The binder, a nanobody, covered a mixed surface on an MGMT family protein from the DPANN group. Helices there presented leucines and a methionine among charged residues, and neighbouring loops added an arginine, a tyrosine and a histidine. All structures and binding outcomes here were computed, and none was measured.

Target sequence: MAFNEKIWELCKKIPRGRVMTYKLLAEAAGTKAYRAVGNAMNKNPNGLLVCGYGKDMVPCHRVVDSSGHLRGFAHGLNAKARLLRMEGIGIKEDRVVNFKMVTYRFTRKLRKK

Starting binder: QVQLVESGGGMVQPGGSLRLSCAASGFTFSIYFMSWVRRAPGKGPEWVSTIFDDGSGTYYADSVKGRFTISRDNAKNTLYLQMNSLKPEDTALYYCARIDSDPSTREPIDHWGQGTQVTVSS

Here is the predicted structure of the unmutated complex.
């Protein structure tokens, strides 16, 4: 599986109402290449505002930096904040409110694969 | 109690226009993102468009961009889809869909109506 596709498949597993960080996604993929994960998110062909909800949707809007800052989004940070708020996640000044409470982590089995 | 009732479908020639409406009741319409989803004969659901709860953001599938316009009137609890330059490929049952804001549910679309049929043929 190509690197970007691996990252997108892991990203698909982030549930509504939760976020992950670029660092956590990279670690789940067995890499420390955090910028490459960010680039994979930028190249996501199946974002929510491109293809809607469904099996192919890759929820890149649910990925934030390790401080909870939204950082970037293909449709702008305002749209990212609106999507996260719609999914029940508080956003203030481009940062996730209660960040640690809403951060999602994969199970140890997924990371060992 | 939640009800979504689509209307405005029909038969139209290629190049024609239709305006779909979706009447919402039984919930606070103005706090929900809404979508149009269509299902062509023998096909699975295809996302068409999404609009933010206040109407400030509208988004479209590539197949309909420039031809379809989603809008809403929160005072009338009504969602709209203006469809212009219709093509035979737009033939489908069109559904109004509510996007669930409850993060505890698995399904992001929690309610939709029975649909309104759009048929584009010469």
């Amino acid at each position: 599986m190509a690197f970007n596709e691996k990252i997108w498949e892991l990203c698909k597993k982030i549930p509504r109402g939760r976020v992950m960080t670029y660092k956590l996604l990279a670690e789940a993929a067995g890499t420390k290449a955090y910028r490459a994960v960010g680039n994979a998110m930028n190249k996501n062909p199946n974002g929510l505002l491109v293809c809607g909800y469904g099996k192919d949707m890759v929820p890149c809007h649910r990925v934030v930096d390790s401080s909870g800052h939204l950082r970037g989004f293909a449709h702008g940070l305002n749209a990212k904040a609106r999507l996260l708020r719609m999914e029940g996640i508080g956003i203030k000044e481009d940062r996730v409110v209660n960040f640690k409470m809403v951060t999602y982590r994969f199970t140890r089995k997924l990371r060992k694969k | 109690q939640v009800q979504l009732v689509e209307s405005g479908g029909g038969m139209v020639q290629p190049g024609g226009s239709l305006r779909l409406s979706c009447a919402a009741s039984g919930f606070t319409f103005s706090i929900y993102f809404m979508s149009w989803v269509r299902r062509a004969p023998g096909k699975g659901p295809e996302w068409v468009s999404t609009i933010f709860d206040d109407g400030s953001g509208t988004y479209y599938a590539d197949s309909v961009k420039g031809r379809f316009t989603i809008s809403r009137d929160n005072a009338k609890n009504t969602l709209y889809l203006q469809m212009n330059s219709l093509k035979p490929e737009d033939t489908a049952l069109y559904y109004c869909a509510r996007i669930d804001s409850d993060p505890s549910t698995r399904e992001p679309i929690d309610h939709w109506g029975q649909g309104t049929q759009v048929t584009v043929s010469s």

Numbering runs sequentially along each chain, without an antibody scheme. Each round applied its swaps to the parent, the best binder up to that point.

## Round 1: F33R

Owing to F33R, the predicted complex weakened sharply. In CDR1, F33 had rested against the target's R82 and M86. The variant could not be placed reliably, but a positive charge plausibly suited neither the arginine nor the nonpolar methionine.

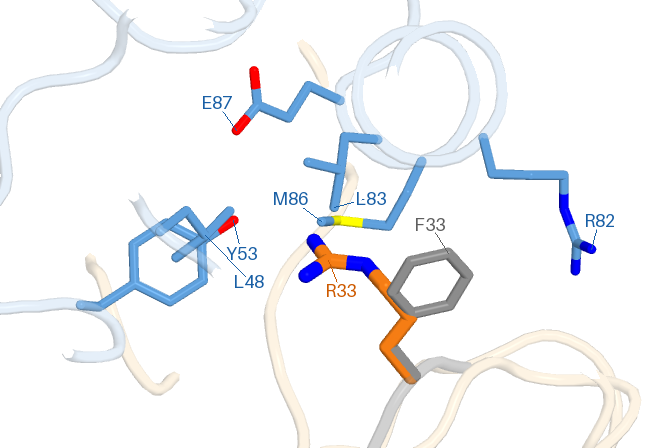
F33R overlaid on the parent's pose near target Y53, R82, L83 and M86, with the old side chain gray, the new one orange and target residues blue. Dashes in these pictures mark polar contacts in a single prediction; a bond that most other predictions lack is treated as absent in the text.

## Round 2: S101Y

The S101Y swap greatly reduced predicted affinity. In CDR3, S101 had only grazed target R16, M86, E87 and G88, and with tyrosine no dependable binding arrangement emerged. The large ring may have been hard for the loop to accommodate.

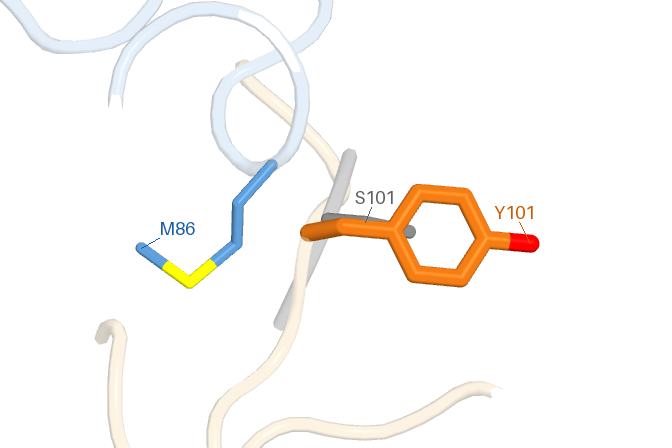
S101Y beside target M86.

## Round 3: S56R and Y59F

With S56R and Y59F in CDR2, modelled binding fell. S56 had hydrogen-bonded to target R82, whereas R56 found no lasting partner. F59 kept the tyrosine's contact with target L49 and also met H75. Trading a hydrogen bond for a like charge near R82 seemed the likelier cost, though neither swap was tested alone.

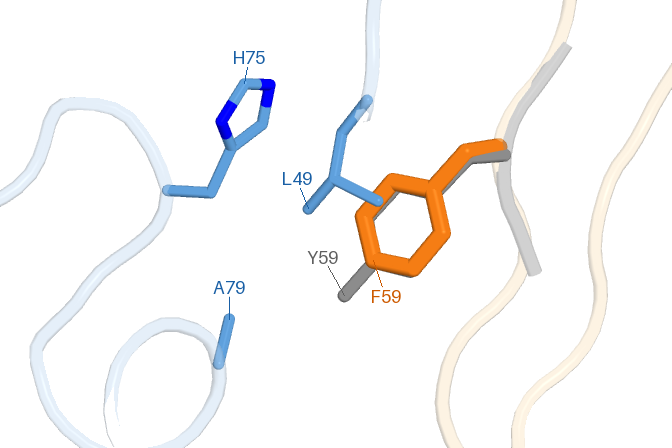
Y59F with target L49, H75 and A79.

## Round 4: I109L

Once the binder carried I109L, its complex was predicted to form more readily, and this variant became the parent. In CDR3, I109 had made no consistent target contact, while leucine, which branches farther from the backbone, just reached target Y53. So light a touch did not clearly explain the gain.

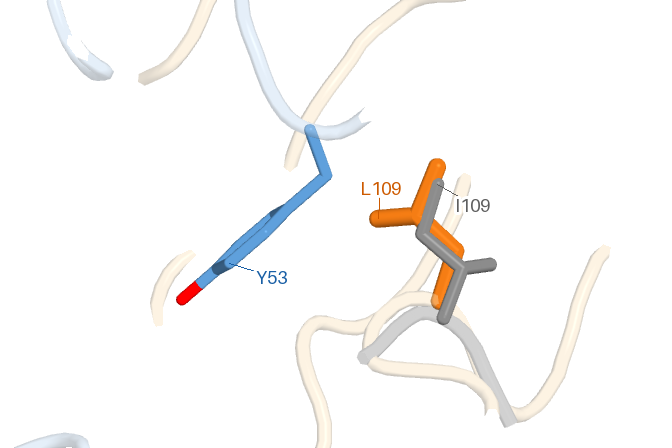
I109L beside target Y53.

## Round 5: F33Y

F33Y left the computed complex far weaker. Where phenylalanine had lain against target R82 and M86, tyrosine gave no trustworthy pose. The only addition was a hydroxyl, suggesting a site with no room or no polar partner for it.

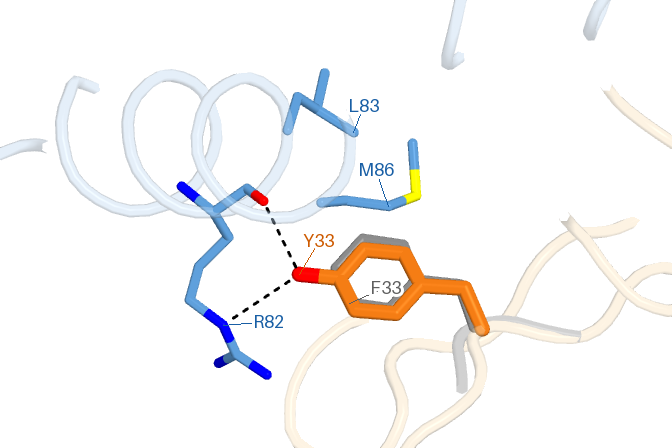
F33Y with target R82, L83 and M86.

## Round 6: F33I and D102Q

Together, F33I and D102Q cut predicted affinity steeply. I33 met target M86 but no longer R82, and Q102 in CDR3 lost the backbone hydrogen bond to target R16. The binder shifted: its T50 and F52 picked up target L49, while framework W47 left target C51 and G52, and binder I99 left M86. Losing the flat ring may have unseated it, but D102Q could have contributed.

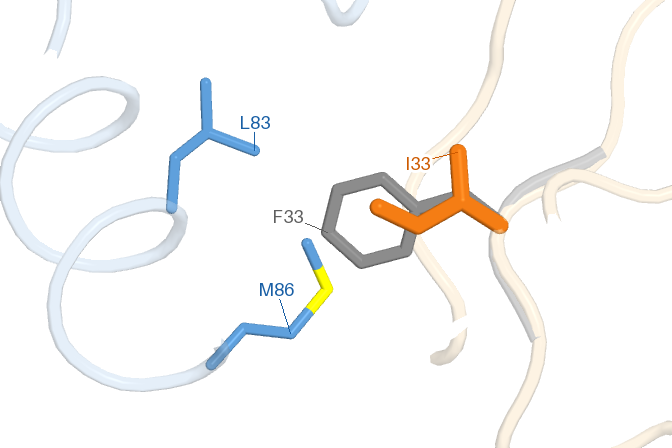
F33I near target L83 and M86, with the old binder overlaid on the new pose.

## Round 7: R106Y and E107Q

With R106Y and E107Q in place, expected binding dropped. Both original CDR3 residues had brushed target R16, and neither replacement kept a regular contact. Their charges may have helped organize the loop, but the faint contacts left the cause uncertain.

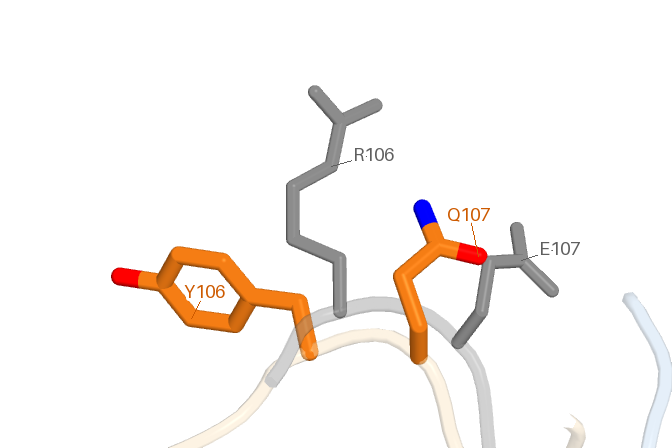
R106Y and E107Q, with no target residue close enough to draw.

## Round 8: T50L

After T50L, the complex was expected to form more readily, and the swap was carried forward. T50 in CDR2 had no persistent target contact, but L50 settled against the target's helical L49. The longer, nonpolar side chain probably shielded a hydrophobic spot that threonine had left uncovered.

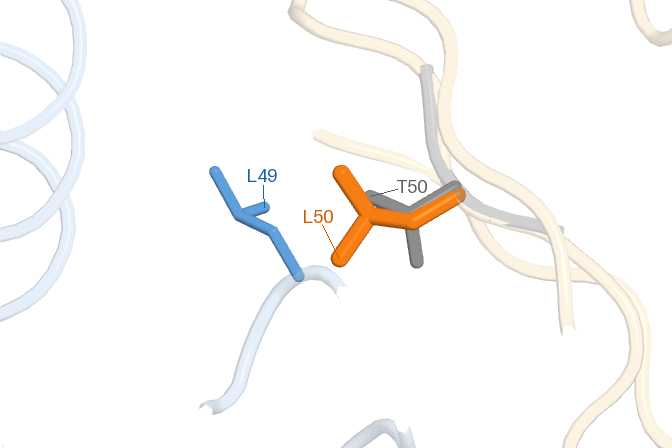
T50L beside target L49.

## Round 9: P103H and T105S

Owing to P103H and T105S in CDR3, the predicted complex strengthened, and both joined the parent. P103 had leaned on target G17. H103 kept that contact, lay against target E87 and hydrogen-bonded to the backbones of R16 and E87, something proline's side chain cannot do.

S105 retained the backbone hydrogen bond to target R16 but lost threonine's side-chain bond. Binder D100 regained a salt bridge to R16 seen in the starting design, while D102 lost its backbone bond there. Histidine's polar ring was a plausible source of the gain, though this round did not separate the swaps.

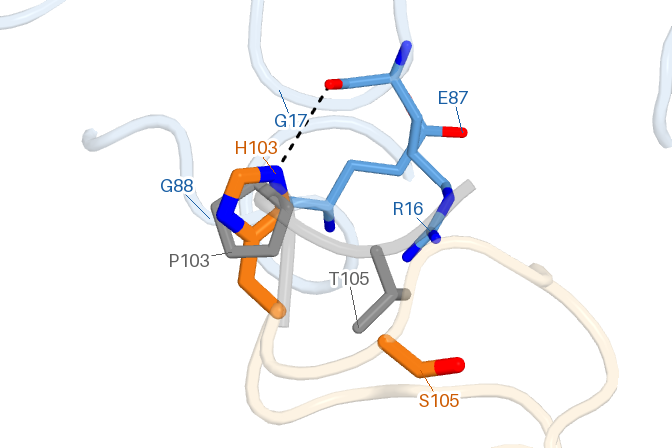
P103H and T105S with target R16, G17, E87 and G88.

## Round 10: S101Y and H103P

The S101Y and H103P swaps lowered modelled affinity severely. Y101 pressed more fully on target M86 than serine had, but P103 gave up histidine's hydrogen bonds and only skimmed target R16, G17 and E87. Binder D100 also lost its salt bridge. The extra nonpolar contact apparently did not make up for the changes around it.

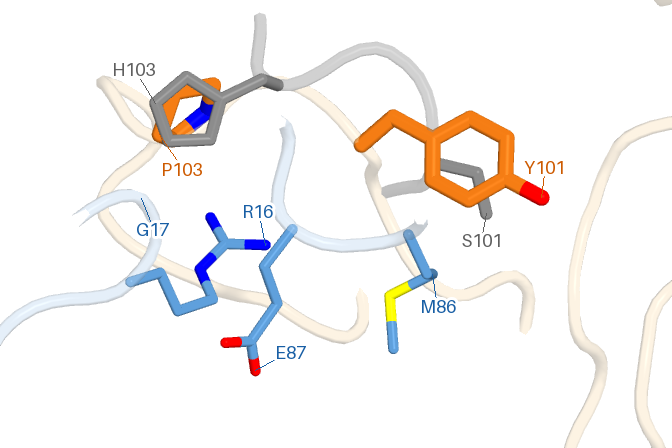
S101Y and H103P with target R16, G17, M86 and E87.

## Round 11: H103Q and E107K

With H103Q and E107K, computed binding declined. Q103 still hydrogen-bonded to the backbone of target E87, but lacked histidine's bond to R16 and its close fit against G17 and E87. K107 lost glutamate's light contact with R16. Either the missing ring or the charge reversal near that arginine could have been responsible.

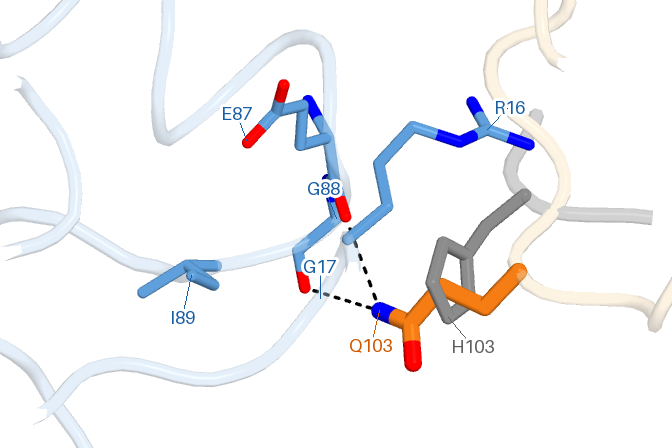
H103Q with target R16, G17, E87, G88 and I89.

## Round 12: P108Y

When the binder took on P108Y, the complex was predicted to form far less readily. Y108 in CDR3 preserved proline's contacts with target R16 and Y53, added M57 and hydrogen-bonded to R62. The contacts therefore did not explain the loss. Proline restricts the backbone and may have held the loop in a useful shape.

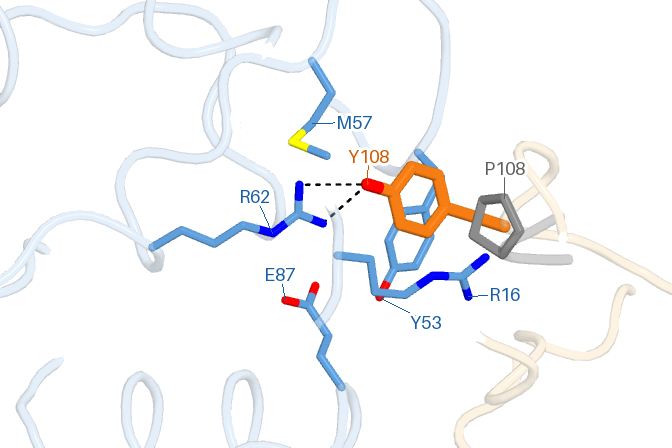
P108Y with target R16, Y53, M57 and R62.

## Round 13: E107Y

Under E107Y, the modelled complex stayed about as strong, and the parent was retained. Tyrosine, like glutamate, only brushed target R16, consistent with a position at the interface's edge. Binder H103 exchanged its hydrogen bond to the backbone of target E87 for one to that of M86.

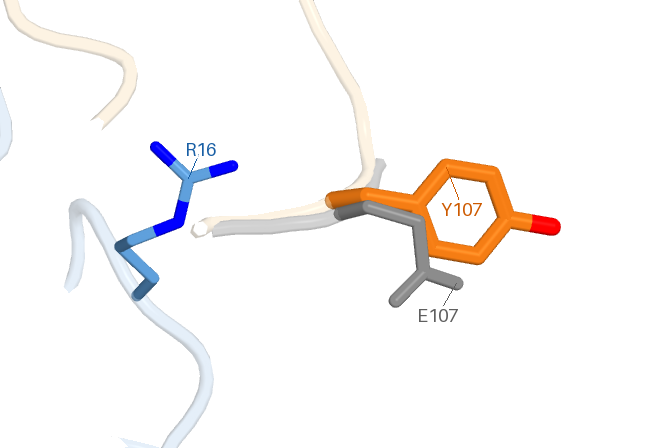
E107Y beside target R16.

## Round 14: D54E and D100G

The D54E and D100G pair reduced predicted affinity. D54 in CDR2 had formed a salt bridge with target R82, which the longer glutamate hardly met despite its equal charge. At position 100, a backbone hydrogen bond replaced the salt bridge to target R16. Binder D102 regained its backbone bond to R16, and H103 lost its bond to target E87. Either missing salt bridge could have mattered.

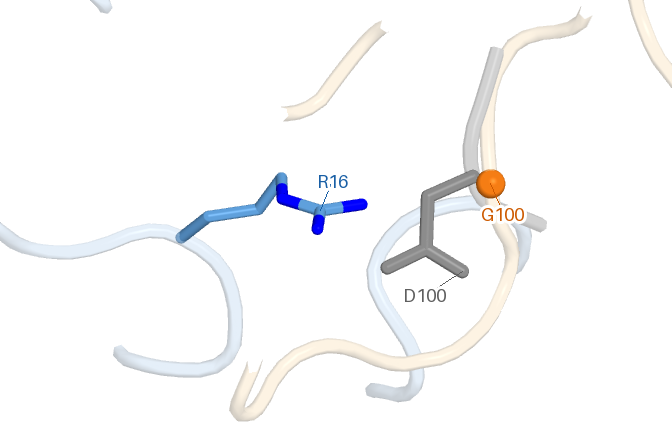
D100G beside target R16.

## Round 15: D100S and S101Y

With D100S and S101Y in place, predicted binding fell. S100 made a backbone hydrogen bond to target R16 instead of the salt bridge, and Y101 lay against target M86. Binder D102 gained a backbone bond to R16 as S105 lost its own. Both the missing charge and the tyrosine, already unfavorable alone, may have contributed.

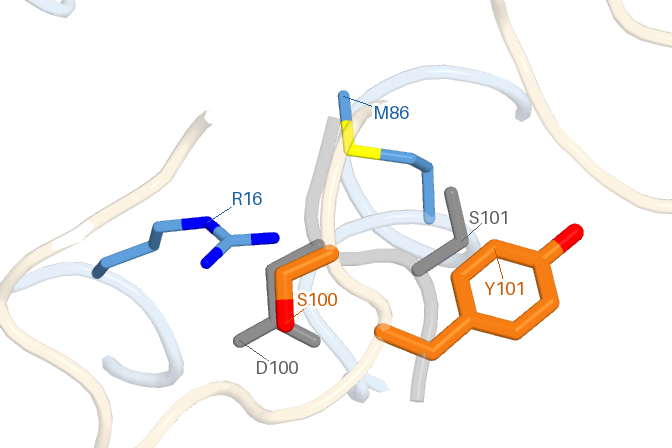
D100S and S101Y with target R16 and M86.

## Round 16: F52N and S105D

Given F52N and S105D, the complex was expected to form much less readily, and its geometry was uncertain. F52 in CDR2 had covered target A79 and R82, while the S105 backbone had bonded to target R16. Replacing a broad aromatic face with a small amide was a plausible cause, but the new aspartate could not be ruled out.

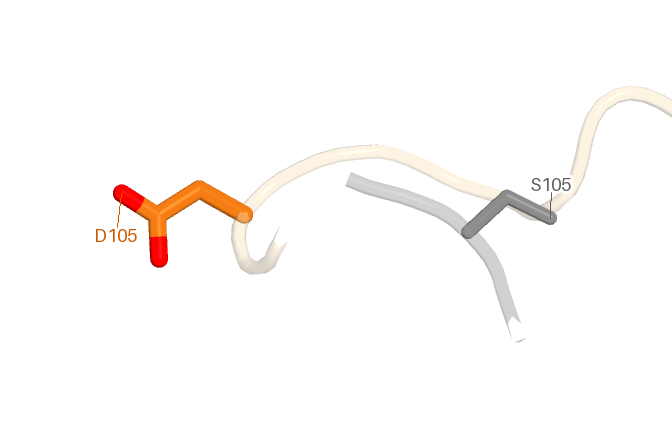
S105D overlaid on the parent's pose, with no target residue near enough to draw.

## Round 17: I99V and S101G

Owing to I99V and S101G in CDR3, the computed complex weakened. V99 still sat against target Y53 and M86, and G101 grazed M86 as serine had, so the contacts offered no clear explanation. Valine might have filled the space less well, or glycine might have loosened the loop.

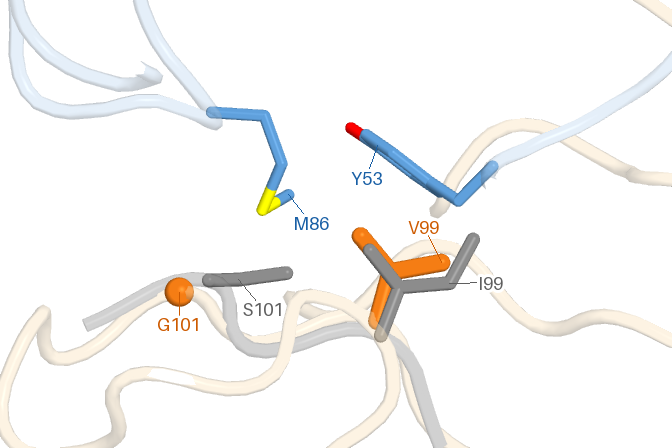
I99V and S101G with target Y53 and M86.

## Round 18: H103P

The H103P swap alone reduced expected affinity. Proline made only glancing contact with target R16, G17 and E87, and histidine's hydrogen bonds disappeared. Binder D100 lost its salt bridge to R16 as D102 recovered its backbone bond. Because S105 remained, this comparison isolated the benefit of histidine over proline.

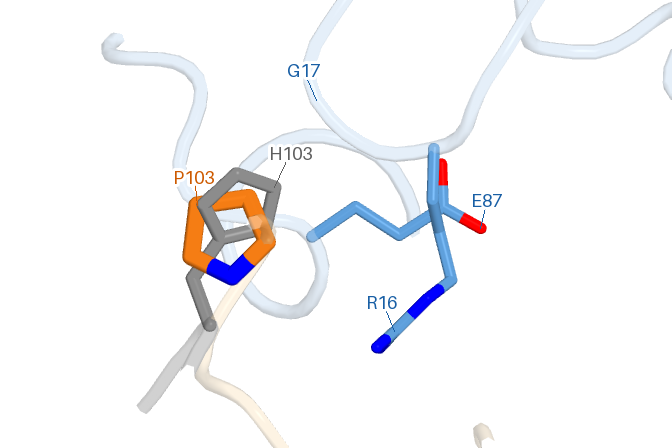
H103P with target R16, G17 and E87.

## Round 19: I31N and H103P

With I31N and H103P together, modelled binding went down. Position 31 in CDR1 had no sustained target contact before or after. P103 again lacked the hydrogen bonds to target R16 and E87, while binder D102 regained its backbone bond. The resemblance to round 18 suggested that proline was enough to account for the loss.

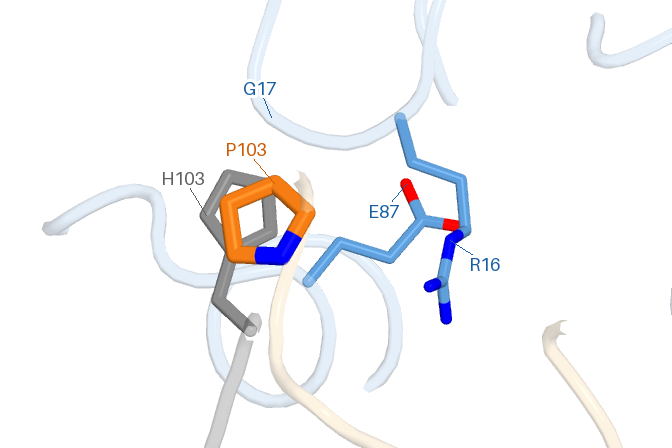
H103P in the double variant, near target R16, G17 and E87.

## What the predictions favored

The best design carried T50L, P103H, T105S and I109L. It was predicted to bind far better than the start, with a confidently modelled interface.

Final binder: QVQLVESGGGMVQPGGSLRLSCAASGFTFSIYFMSWVRRAPGKGPEWVSLIFDDGSGTYYADSVKGRFTISRDNAKNTLYLQMNSLKPEDTALYYCARIDSDHSSREPLDHWGQGTQVTVSS

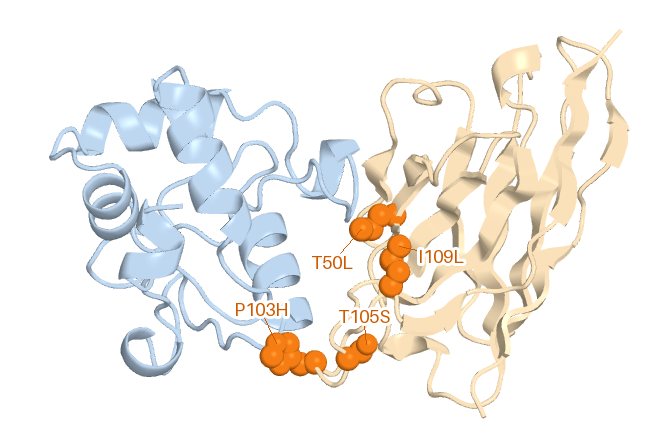
The whole final complex, with the target pale blue, the binder pale orange and side chains that differ from the start as orange spheres.

The predictions favored nonpolar cover for the target's helices: binder F33 on R82 and M86, F52 on A79 and R82, L50 and Y59 on L49, and W47 on V50 and C51. Binder I99 and P108 covered target Y53, with leucine preferred at nearby position 109. The target's arginines took short acidic or polar partners, with binder D53, D54 and S56 around R82, and D100 and the S105 backbone at R16. Histidine at binder position 103 engaged the target backbone at R16 and E87.

Single swaps supported binder F33, L50, H103, P108 and L109, while the other assignments rested on contacts or paired swaps. The clearest things to avoid were arginine or even an added hydroxyl at position 33, tyrosine at 101 or 108, and proline at 103. Position 107 tolerated tyrosine, but at 101 and 108 the predictions favored compact serine and proline, even where a larger ring touched more of the target.